User: The target is a DUF309 domain-containing protein from Cyanophyceae, possibly just one domain of it: MPPEFWQGVEQFNTGQFYACHDTLEALWIEALEPEKTLYQGILQVAVALYHLGNSNLRGATILLGEGCNRLRRYPSVFAGIDIDEFLDQSIALLKVLQYSQPESIVNLKLGEDAAFPIPRIVLVD

The starting binder is a nanobody: QLQLVESGGGLVQAGGSMRLSCAASRNIAMFTVGWHRQAPGKQRELVAKIFDTETKYADSVKGRFTISRDNTKNTVYLQMNSLKVEDTAVYYCAAADIHDGEVYWGQGTQVTVSS

Predicted complex (target, then binder):
């Protein structure tokens, strides 16, 4: 994987979701499969979290669902990533969002509310 | 499908200003939209992009160019000030759809800066 991919992973795992989007989008536009759909799937989860932090529940829910669907296409481990664990955490949040009302996220601070568990990208050594 | 049509290009004197427009055939609020340029004999390069309210600029245009978006008109603008001869290029609008995984390009508009 290129160095920019690992930069995007670090940005994601430190809550810099817009920066993660910017970094992975640059890779995604020029990528070929099998990496292209991986970049897009992770990118979609990052943008979903960006929207969630900006009180856009509908945008967050749509992109999180699409990102999960793309990540589901990969083996349990791919590109040094534990895909299954990242996907499980992302689906857990997706389920919460699907039953939430817009009012419940108006003042949400990501990572500070156990009701809204934030997925992390898990590395495999 | 998405169609992008650039307008506003032409000839301008160095130090002058010009505004490019990129009209989209449908709503682009959820897209990353950007301006790229290609000078003769050079590779196409990112000039500016906007996603939601966040913008990014190439170092060579920071402080001189401003990207903005009017979602009610499905239009993205590039305001170019303090133009230099080295800004001469064909300018392309691009929109990246994160949902379907497609990148859409306009036909390009020529910007020529004369000394």
């Amino acid at each position: 994987m290129p160095p920019e991919f690992w930069q995007g992973v670090e940005q994601f795992n430190t809550g810099q979701f817009y920066a993660c989007h910017d970094t992975l989008e640059a890779l995604w536009i020029e990528a070929l499969e099998p990496e292209k759909t991986l970049y897009q799937g992770i990118l979609q989860v990052a943008v979903a979290l960006y929207h969630l932090g900006n009180s856009n529940l509908r945008g967050a829910t749509i992109l999180l669902g699409e990102g999960c669907n793309r990540l589901r296409r990969y083996p349990s481990v791919f590109a040094g990533i534990d895909i299954d664990e990242f996907l499980d955490q992302s689906i857990a949040l997706l389920k919460v969002l699907q039953y939430s009302q817009p009012e419940s996220i108006v003042n949400l601070k990501l990572g500070e509310d156990a009701a809204f568990p934030i997925p992390r990208i898990v590395l495999v050594d | 499908q998405l169609q992008l049509v650039e307008s506003g290009g032409g000839l301008v004197q160095a130090g002058g200003s010009m505004r490019l427009s990129c009209a989209a055939s449908r709503n682009i609020a959820m897209f990353t939209v950007g301006w790229h340029r290609q000078a003769p004999g050079k590779q196409r390069e990112l000039v500016a992009k906007i996603f939601d309210t966040e913008t990014k600029y190439a170092d060579s245009v920071k402080g001189r160019f401003t990207i903005s978006r009017d979602n009610t008109k499905n239009t993205v603008y590039l305001q170019m000030n303090s133009l230099k001869v080295e800004d001469t290029a064909v300018y392309y609008c691009a929109a990246a759809d994160i949902h379907d995984g497609e990148v859409y390009w306009g036909q390009g508009t020529q910007v020529t800066v004369s000394s």

Where do they meet?

Advisor: On a helical surface of the target. The binder's CDR2 lies against target Tyr18, His21, Val47 and Tyr50, while CDR3 reaches Trp28, Ile29, Leu43 and Leu63 and their polar neighbours. Target Asp22 and Glu25 form an acidic patch facing CDR1 and CDR2. Numbering is sequential along each chain, with no antibody scheme. The interfaces are model-generated and the effects on binding are predicted from them, so neither is measured.

User: What does Ile28→Val do? This binder residue in CDR1 has no lasting contact with the target.

Advisor: The mutant ranks higher than the start and becomes the running best. Valine has no regular target partner either, so the contacts do not explain the gain.

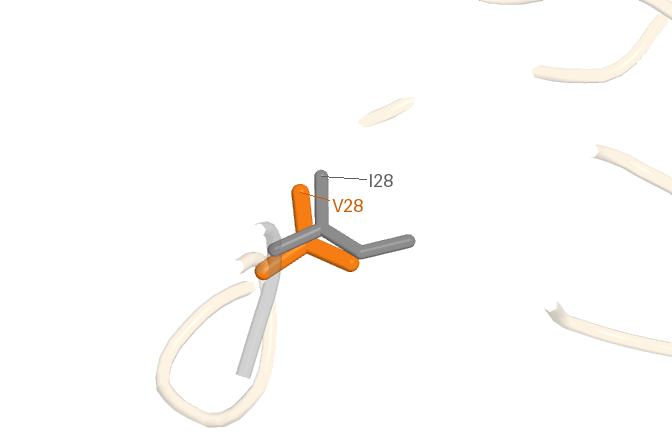
Ile28→Val, with the old side chain gray and the new one orange; target residues, blue in close-ups, are too distant to appear here. Throughout, dashed lines are the polar contacts of just the one model drawn; the discussion ignores those that don't recur across predictions.

User: And Ile98→His in CDR3? The isoleucine rests against target Leu43, Gln44, Val47 and Leu63, and its backbone hydrogen-bonds to Gln40 and Gln44.

Advisor: Predicted binding is much weaker than for the running best, so Ile98 stays. Histidine keeps Leu43 and the backbone bond to Gln44, touches target Trp28 and hydrogen-bonds to Glu25, but gives up Val47, Leu63 and Gln40. A polar ring probably suits this hydrophobic patch less well than a branched aliphatic chain.

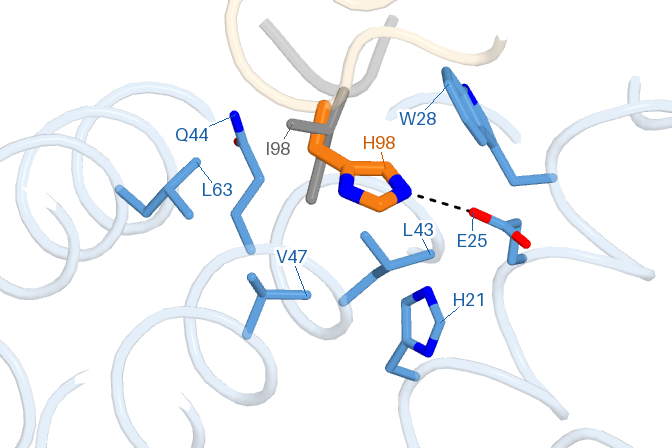
Ile98→His among target residues including Glu25, Trp28, Leu43, Val47 and Leu63.

User: In CDR2, Glu54 lies against target Tyr18. What happens with Glu54→Phe?

Advisor: This mutation is predicted to boost binding, and it is carried forward. Phenylalanine contacts both Tyr18 and Tyr50 of the target, although binder Phe51 loses touch with target Val47. The likely benefit is having a nonpolar group beside these aromatic rings in place of a charge that prefers water.

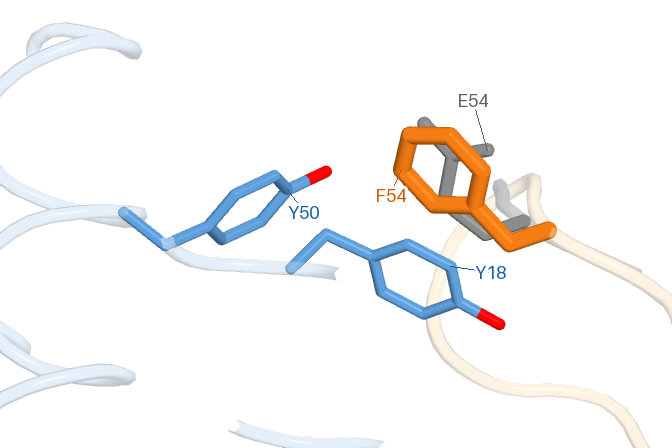
Glu54→Phe beside target Tyr18 and Tyr50.

User: Binder Phe51 now touches target Tyr18, His21 and Tyr50. How does Phe51→Tyr fare?

Advisor: It ranks lower, and phenylalanine is kept. Tyrosine still meets Tyr18 and His21 and adds a hydrogen bond to target His51, but loses Tyr50. Binder Lys49 also gains a salt bridge to target Glu25. Accommodating the hydroxyl may draw the ring away from a better packing position.

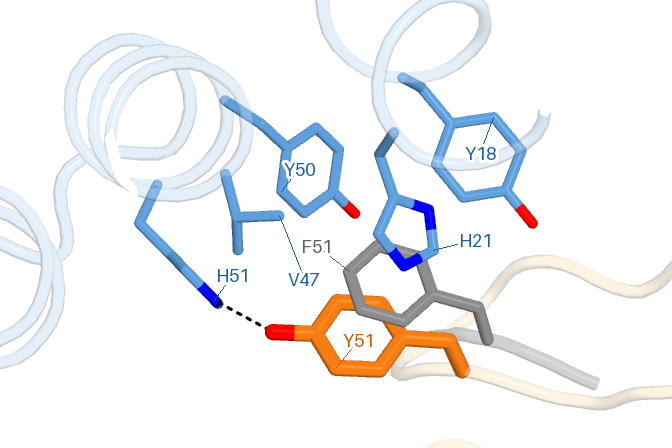
Phe51→Tyr with target Tyr18, His21, Val47, Tyr50 and His51.

User: What about His99→Lys in CDR3? The histidine sits against target Leu63 and Glu66, hydrogen-bonding to Glu66 and, through its backbone, to Arg70.

Advisor: The mutant ranks far lower, so His99 remains. Lysine preserves the backbone bond and touches target Ile62, but the Leu63 and Glu66 contacts disappear. Despite its charge, it forms no salt bridge with Glu66. The compact ring seems to combine packing and hydrogen bonding in a way the flexible chain cannot.

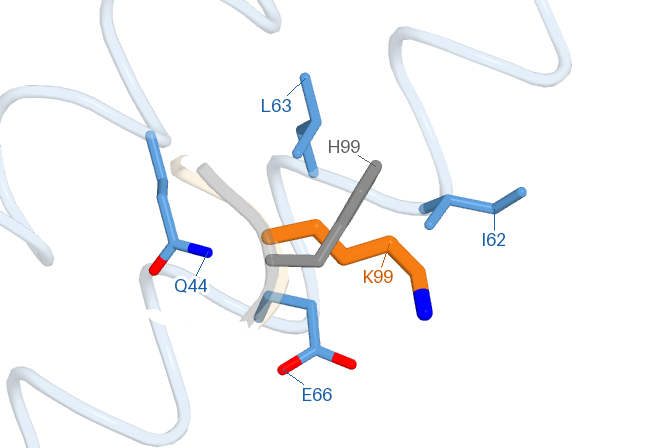
His99→Lys with target Gln44, Ile62, Leu63 and Glu66.

User: Binder Phe54 contacts target Tyr18 and Tyr50. What does Phe54→Asp give?

Advisor: Much weaker predicted binding, which leaves Phe54 in place. Aspartate touches and hydrogen-bonds to Tyr18 but misses Tyr50. Binder Phe51 also loses its packing with Tyr50, binder Asp52 its hydrogen bond to it, and binder Met30 its contact with target His51. Together with the original glutamate, this suggests that an acid is poorly suited here.

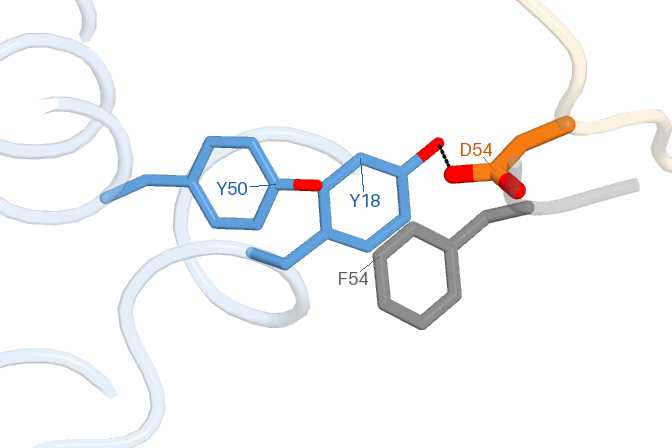
Phe54→Asp next to target Tyr18 and Tyr50.

User: Binder Asp52 leans on target Tyr50 and hydrogen-bonds to it. What is the effect of Asp52→Lys?

Advisor: It is predicted to diminish binding and is not kept. Lysine finds no consistent partner, and the modelled binder shifts: its Phe51 leaves target Tyr18 and His21, and its Met30 leaves target His51. New salt bridges, from binder Arg44 and Lys49 to target Glu30 and Glu25 respectively, apparently do not make up for the lost contacts.

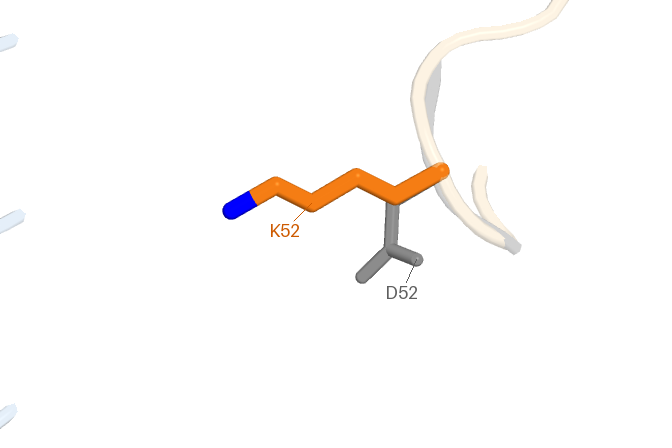
Asp52→Lys, with the old binder laid onto the new pose and no target residue near enough to draw.

User: And Asp52→Tyr, replacing that same partner of target Tyr50?

Advisor: This one ranks far below the running best, so Asp52 stays. The tyrosine packs against target His51 and hydrogen-bonds there instead. Binder Met30 loses His51, while binder Phe51 regains target Val47 but loses Tyr18 and Tyr50. The small aspartate and its bond to Tyr50 may help keep the neighbouring residues seated.

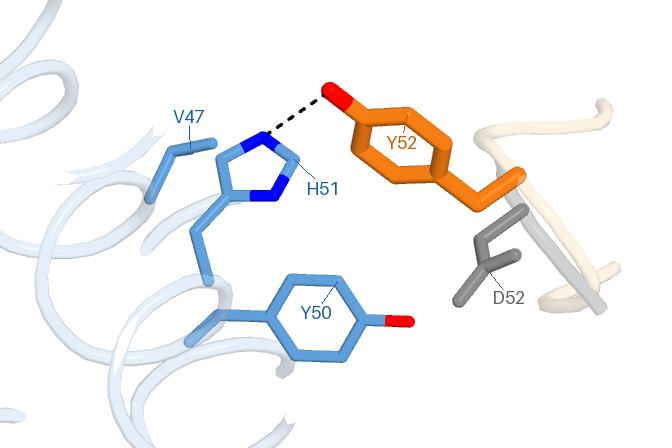
Asp52→Tyr with target Val47, Tyr50 and His51.

User: Val103 in CDR3 touches target Ile29. How does Val103→Tyr compare?

Advisor: Predicted binding is stronger, making this the running best. Tyrosine spans target Trp28 as well as Ile29, and the larger ring plausibly covers more of that hydrophobic surface. Elsewhere, binder Phe51 recovers target Val47, and binder Ile98 stops packing against target Gln44.

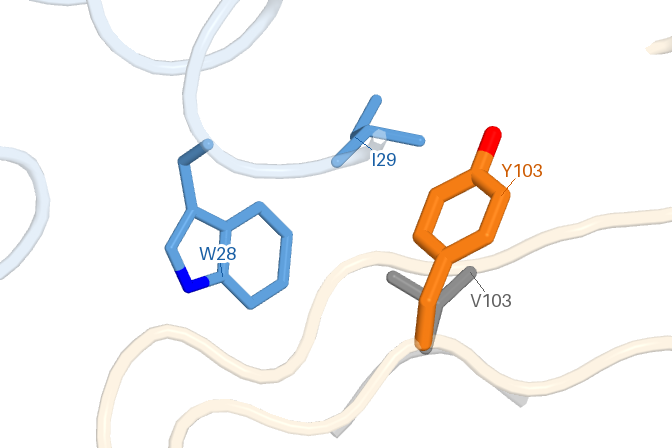
Val103→Tyr beside target Trp28 and Ile29.

User: What about Phe54→Val, which replaces the binder's ring against target Tyr18 and Tyr50?

Advisor: The ranking is essentially unchanged, and the running best keeps Phe54. Valine touches only Tyr18, while binder Thr32 gains a hydrogen bond to target His21. An aromatic ring therefore looks dispensable here. What phenylalanine and valine share, unlike the acids, is an uncharged, nonpolar surface.

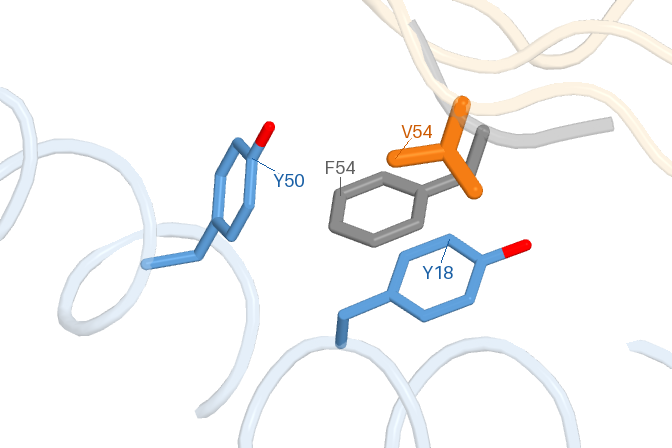
Phe54→Val with target Tyr18 and Tyr50.

User: Binder Phe51 currently sits among target Tyr18, His21, Val47 and Tyr50. What follows from Phe51→Gln?

Advisor: The mutant ranks much lower and is set aside. Its position on the target cannot be modelled reliably, so there are no new contacts to describe. A flexible polar amide presumably cannot replace a phenyl ring in these largely aromatic surroundings.

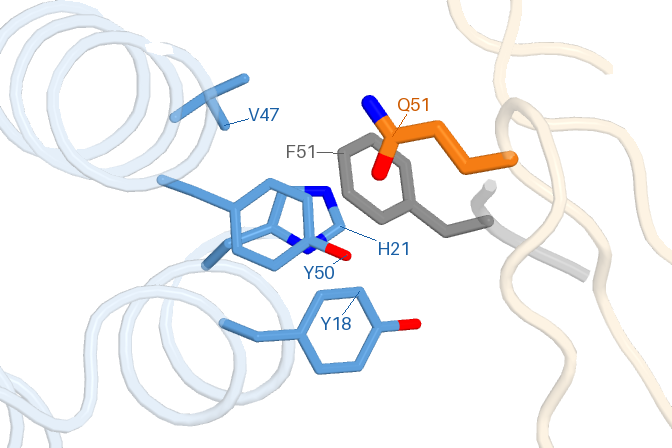
Phe51→Gln with target Tyr18, His21, Val47 and Tyr50.

User: Binder Lys56 lies against target Asp22 and forms a salt bridge with it. What does Lys56→Ala do?

Advisor: Predicted binding stays about the same, and Lys56 is retained. Alanine makes no persistent target contact, while binder Met30 picks up target Gly59. The salt bridge seems to add little, perhaps because water competes for both charges.

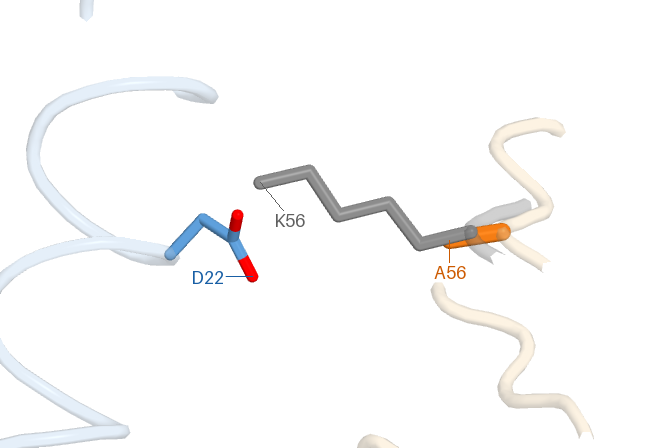
Lys56→Ala near target Asp22.

User: Asp100 in CDR3 only grazes target Arg70. How about Asp100→His?

Advisor: It ranks lower, so aspartate stays. Histidine just brushes target Gln40 and Arg70. Binder Thr32 gains a hydrogen bond to target His21, and binder Phe51 loses target Val47. Removing a negative charge near arginine could be the cost, but such faint contacts do not settle it.

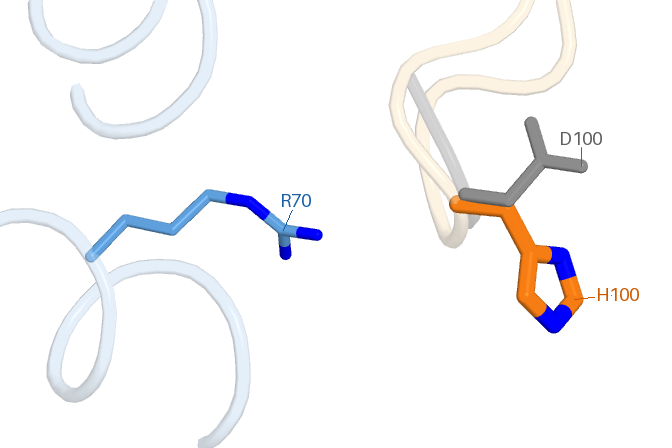
Asp100→His near target Arg70.

User: Ala96, also in CDR3, sits against target Glu25 and Trp28. What happens with Ala96→His?

Advisor: The mutation is predicted to diminish binding sharply and is dropped. Histidine contacts target Trp28 and Ile29, but binder Tyr103 loses Trp28 and binder Phe51 loses target Tyr50. Although CDR3 gains contacts with target Gln40 and Gln44, the added bulk probably disturbs the surrounding fit.

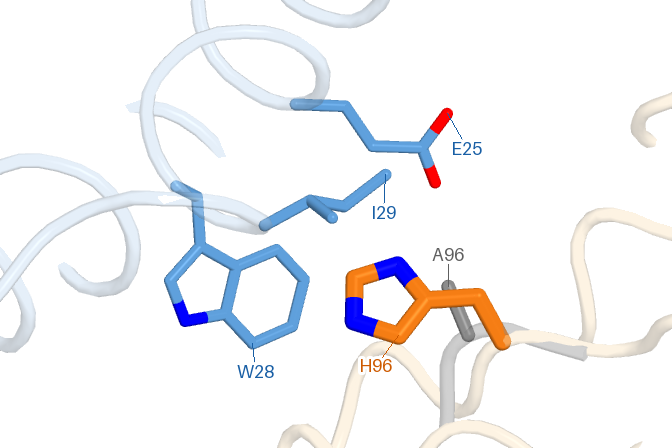
Ala96→His with target Glu25, Trp28 and Ile29.

User: In CDR1, Thr32 touches target Glu25 and hydrogen-bonds to it. And Thr32→His?

Advisor: That mutant ranks far lower, leaving Thr32 in the running best. The prediction gives no dependable arrangement of the complex, so any explanation is tentative. Histidine may be too large for a place where a short hydroxyl side chain reaches the glutamate.

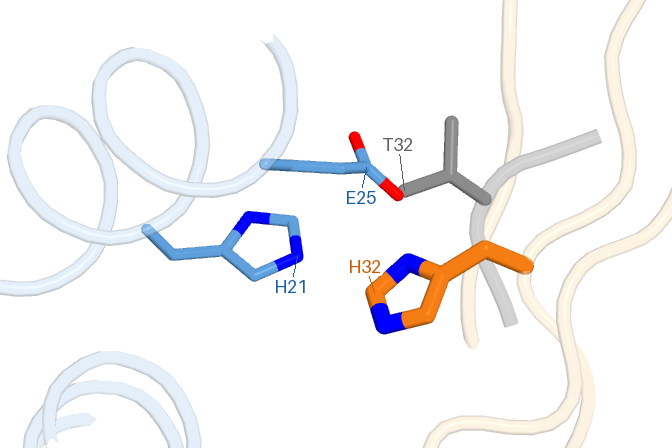
Thr32→His with target His21 and Glu25.

User: Binder Tyr103 covers target Trp28 and Ile29. What is predicted for Tyr103→Ala?

Advisor: Predicted binding is far weaker, and tyrosine is kept. Alanine maintains neither contact, and the other contacts are unchanged. That supports the idea that covering this patch is valuable in itself.

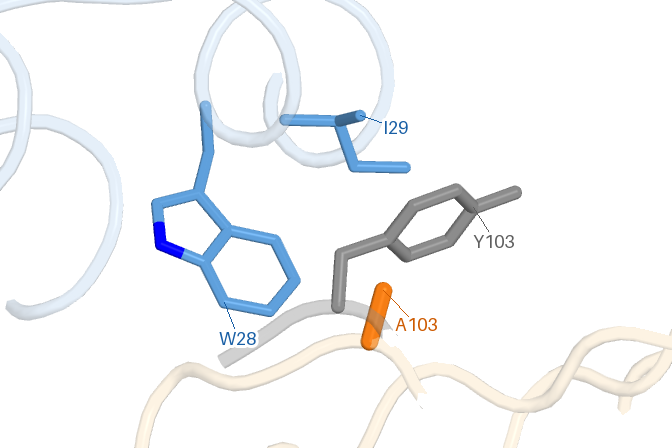
Tyr103→Ala beside target Trp28 and Ile29.

User: How does Ala96→Leu fare, at the binder alanine that touches target Glu25 and Trp28?

Advisor: It ranks much lower, so Ala96 remains. Leucine keeps both partners and adds target Ile29, and binder Ile98 reaches Trp28. Yet, as with histidine, binder Tyr103 loses Trp28 and binder Phe51 loses target Tyr50. The same losses with a polar and a nonpolar replacement point to size as the problem.

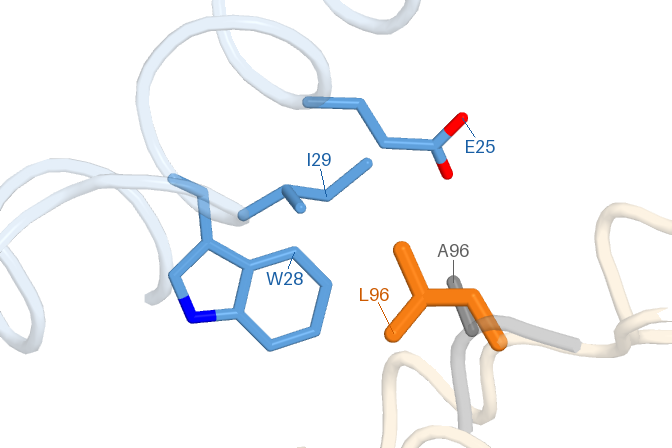
Ala96→Leu with target Glu25, Trp28 and Ile29.

User: Gly101 in CDR3 makes only glancing contact with target Trp28, Lys36, Gln40 and Arg70. What about Gly101→His?

Advisor: Binding is predicted to be weaker, and glycine stays. Histidine settles against target Lys36, Thr37 and Gln40, so the contacts alone do not explain the result. The loop may need a backbone shape that glycine adopts more easily.

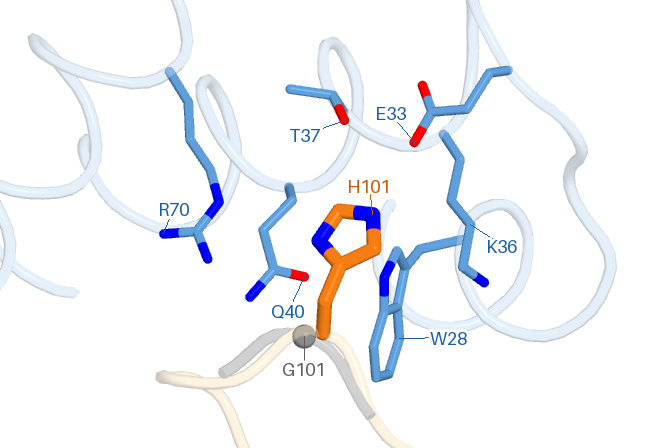
Gly101→His among target residues including Trp28, Lys36, Thr37, Gln40 and Arg70.

User: Which design is best overall?

Advisor: The Ile28→Val/Glu54→Phe/Val103→Tyr mutant, which ranks far higher than the start and has a confidently predicted interface. Its sequence is: QLQLVESGGGLVQAGGSMRLSCAASRNVAMFTVGWHRQAPGKQRELVAKIFDTFTKYADSVKGRFTISRDNTKNTVYLQMNSLKVEDTAVYYCAAADIHDGEYYWGQGTQVTVSS

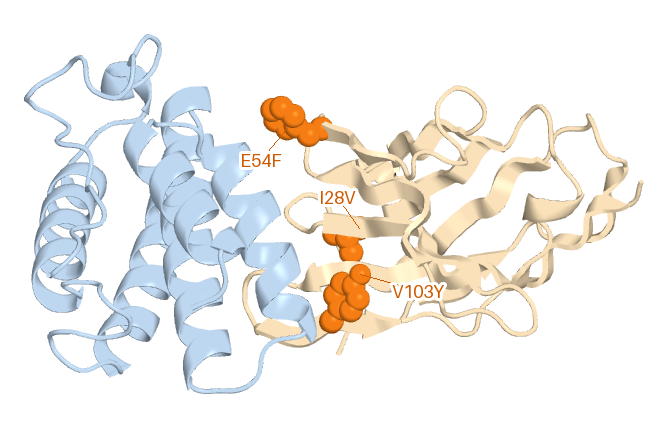
The whole final complex, with the target pale blue, the binder pale orange and the side chains that differ from the start as orange spheres.

User: What does this target want from a binder?

Advisor: The predictions favor nonpolar packing supported by well-placed hydrogen bonds. Around target Tyr18 and Tyr50, that means binder Phe51, the hydrogen-bonding Asp52, and a nonpolar residue at 54, where phenylalanine and valine do about equally well. In CDR3, they favor aliphatic Ile98 against target Leu43, Val47 and Leu63, binder His99 against target Glu66, and a large ring such as tyrosine at 103 over target Trp28 and Ile29.

Small residues are preferred at binder Thr32, Ala96 and Gly101. Binder Val28 and Asp100 are also favored, for less clear reasons, while the salt bridge from binder Lys56 appears optional. The predictions argue against an acid at binder position 54, added polarity at 51 or 98, and extra bulk at 32, 52 or 96, especially where a new contact comes at the expense of a neighbour's packing.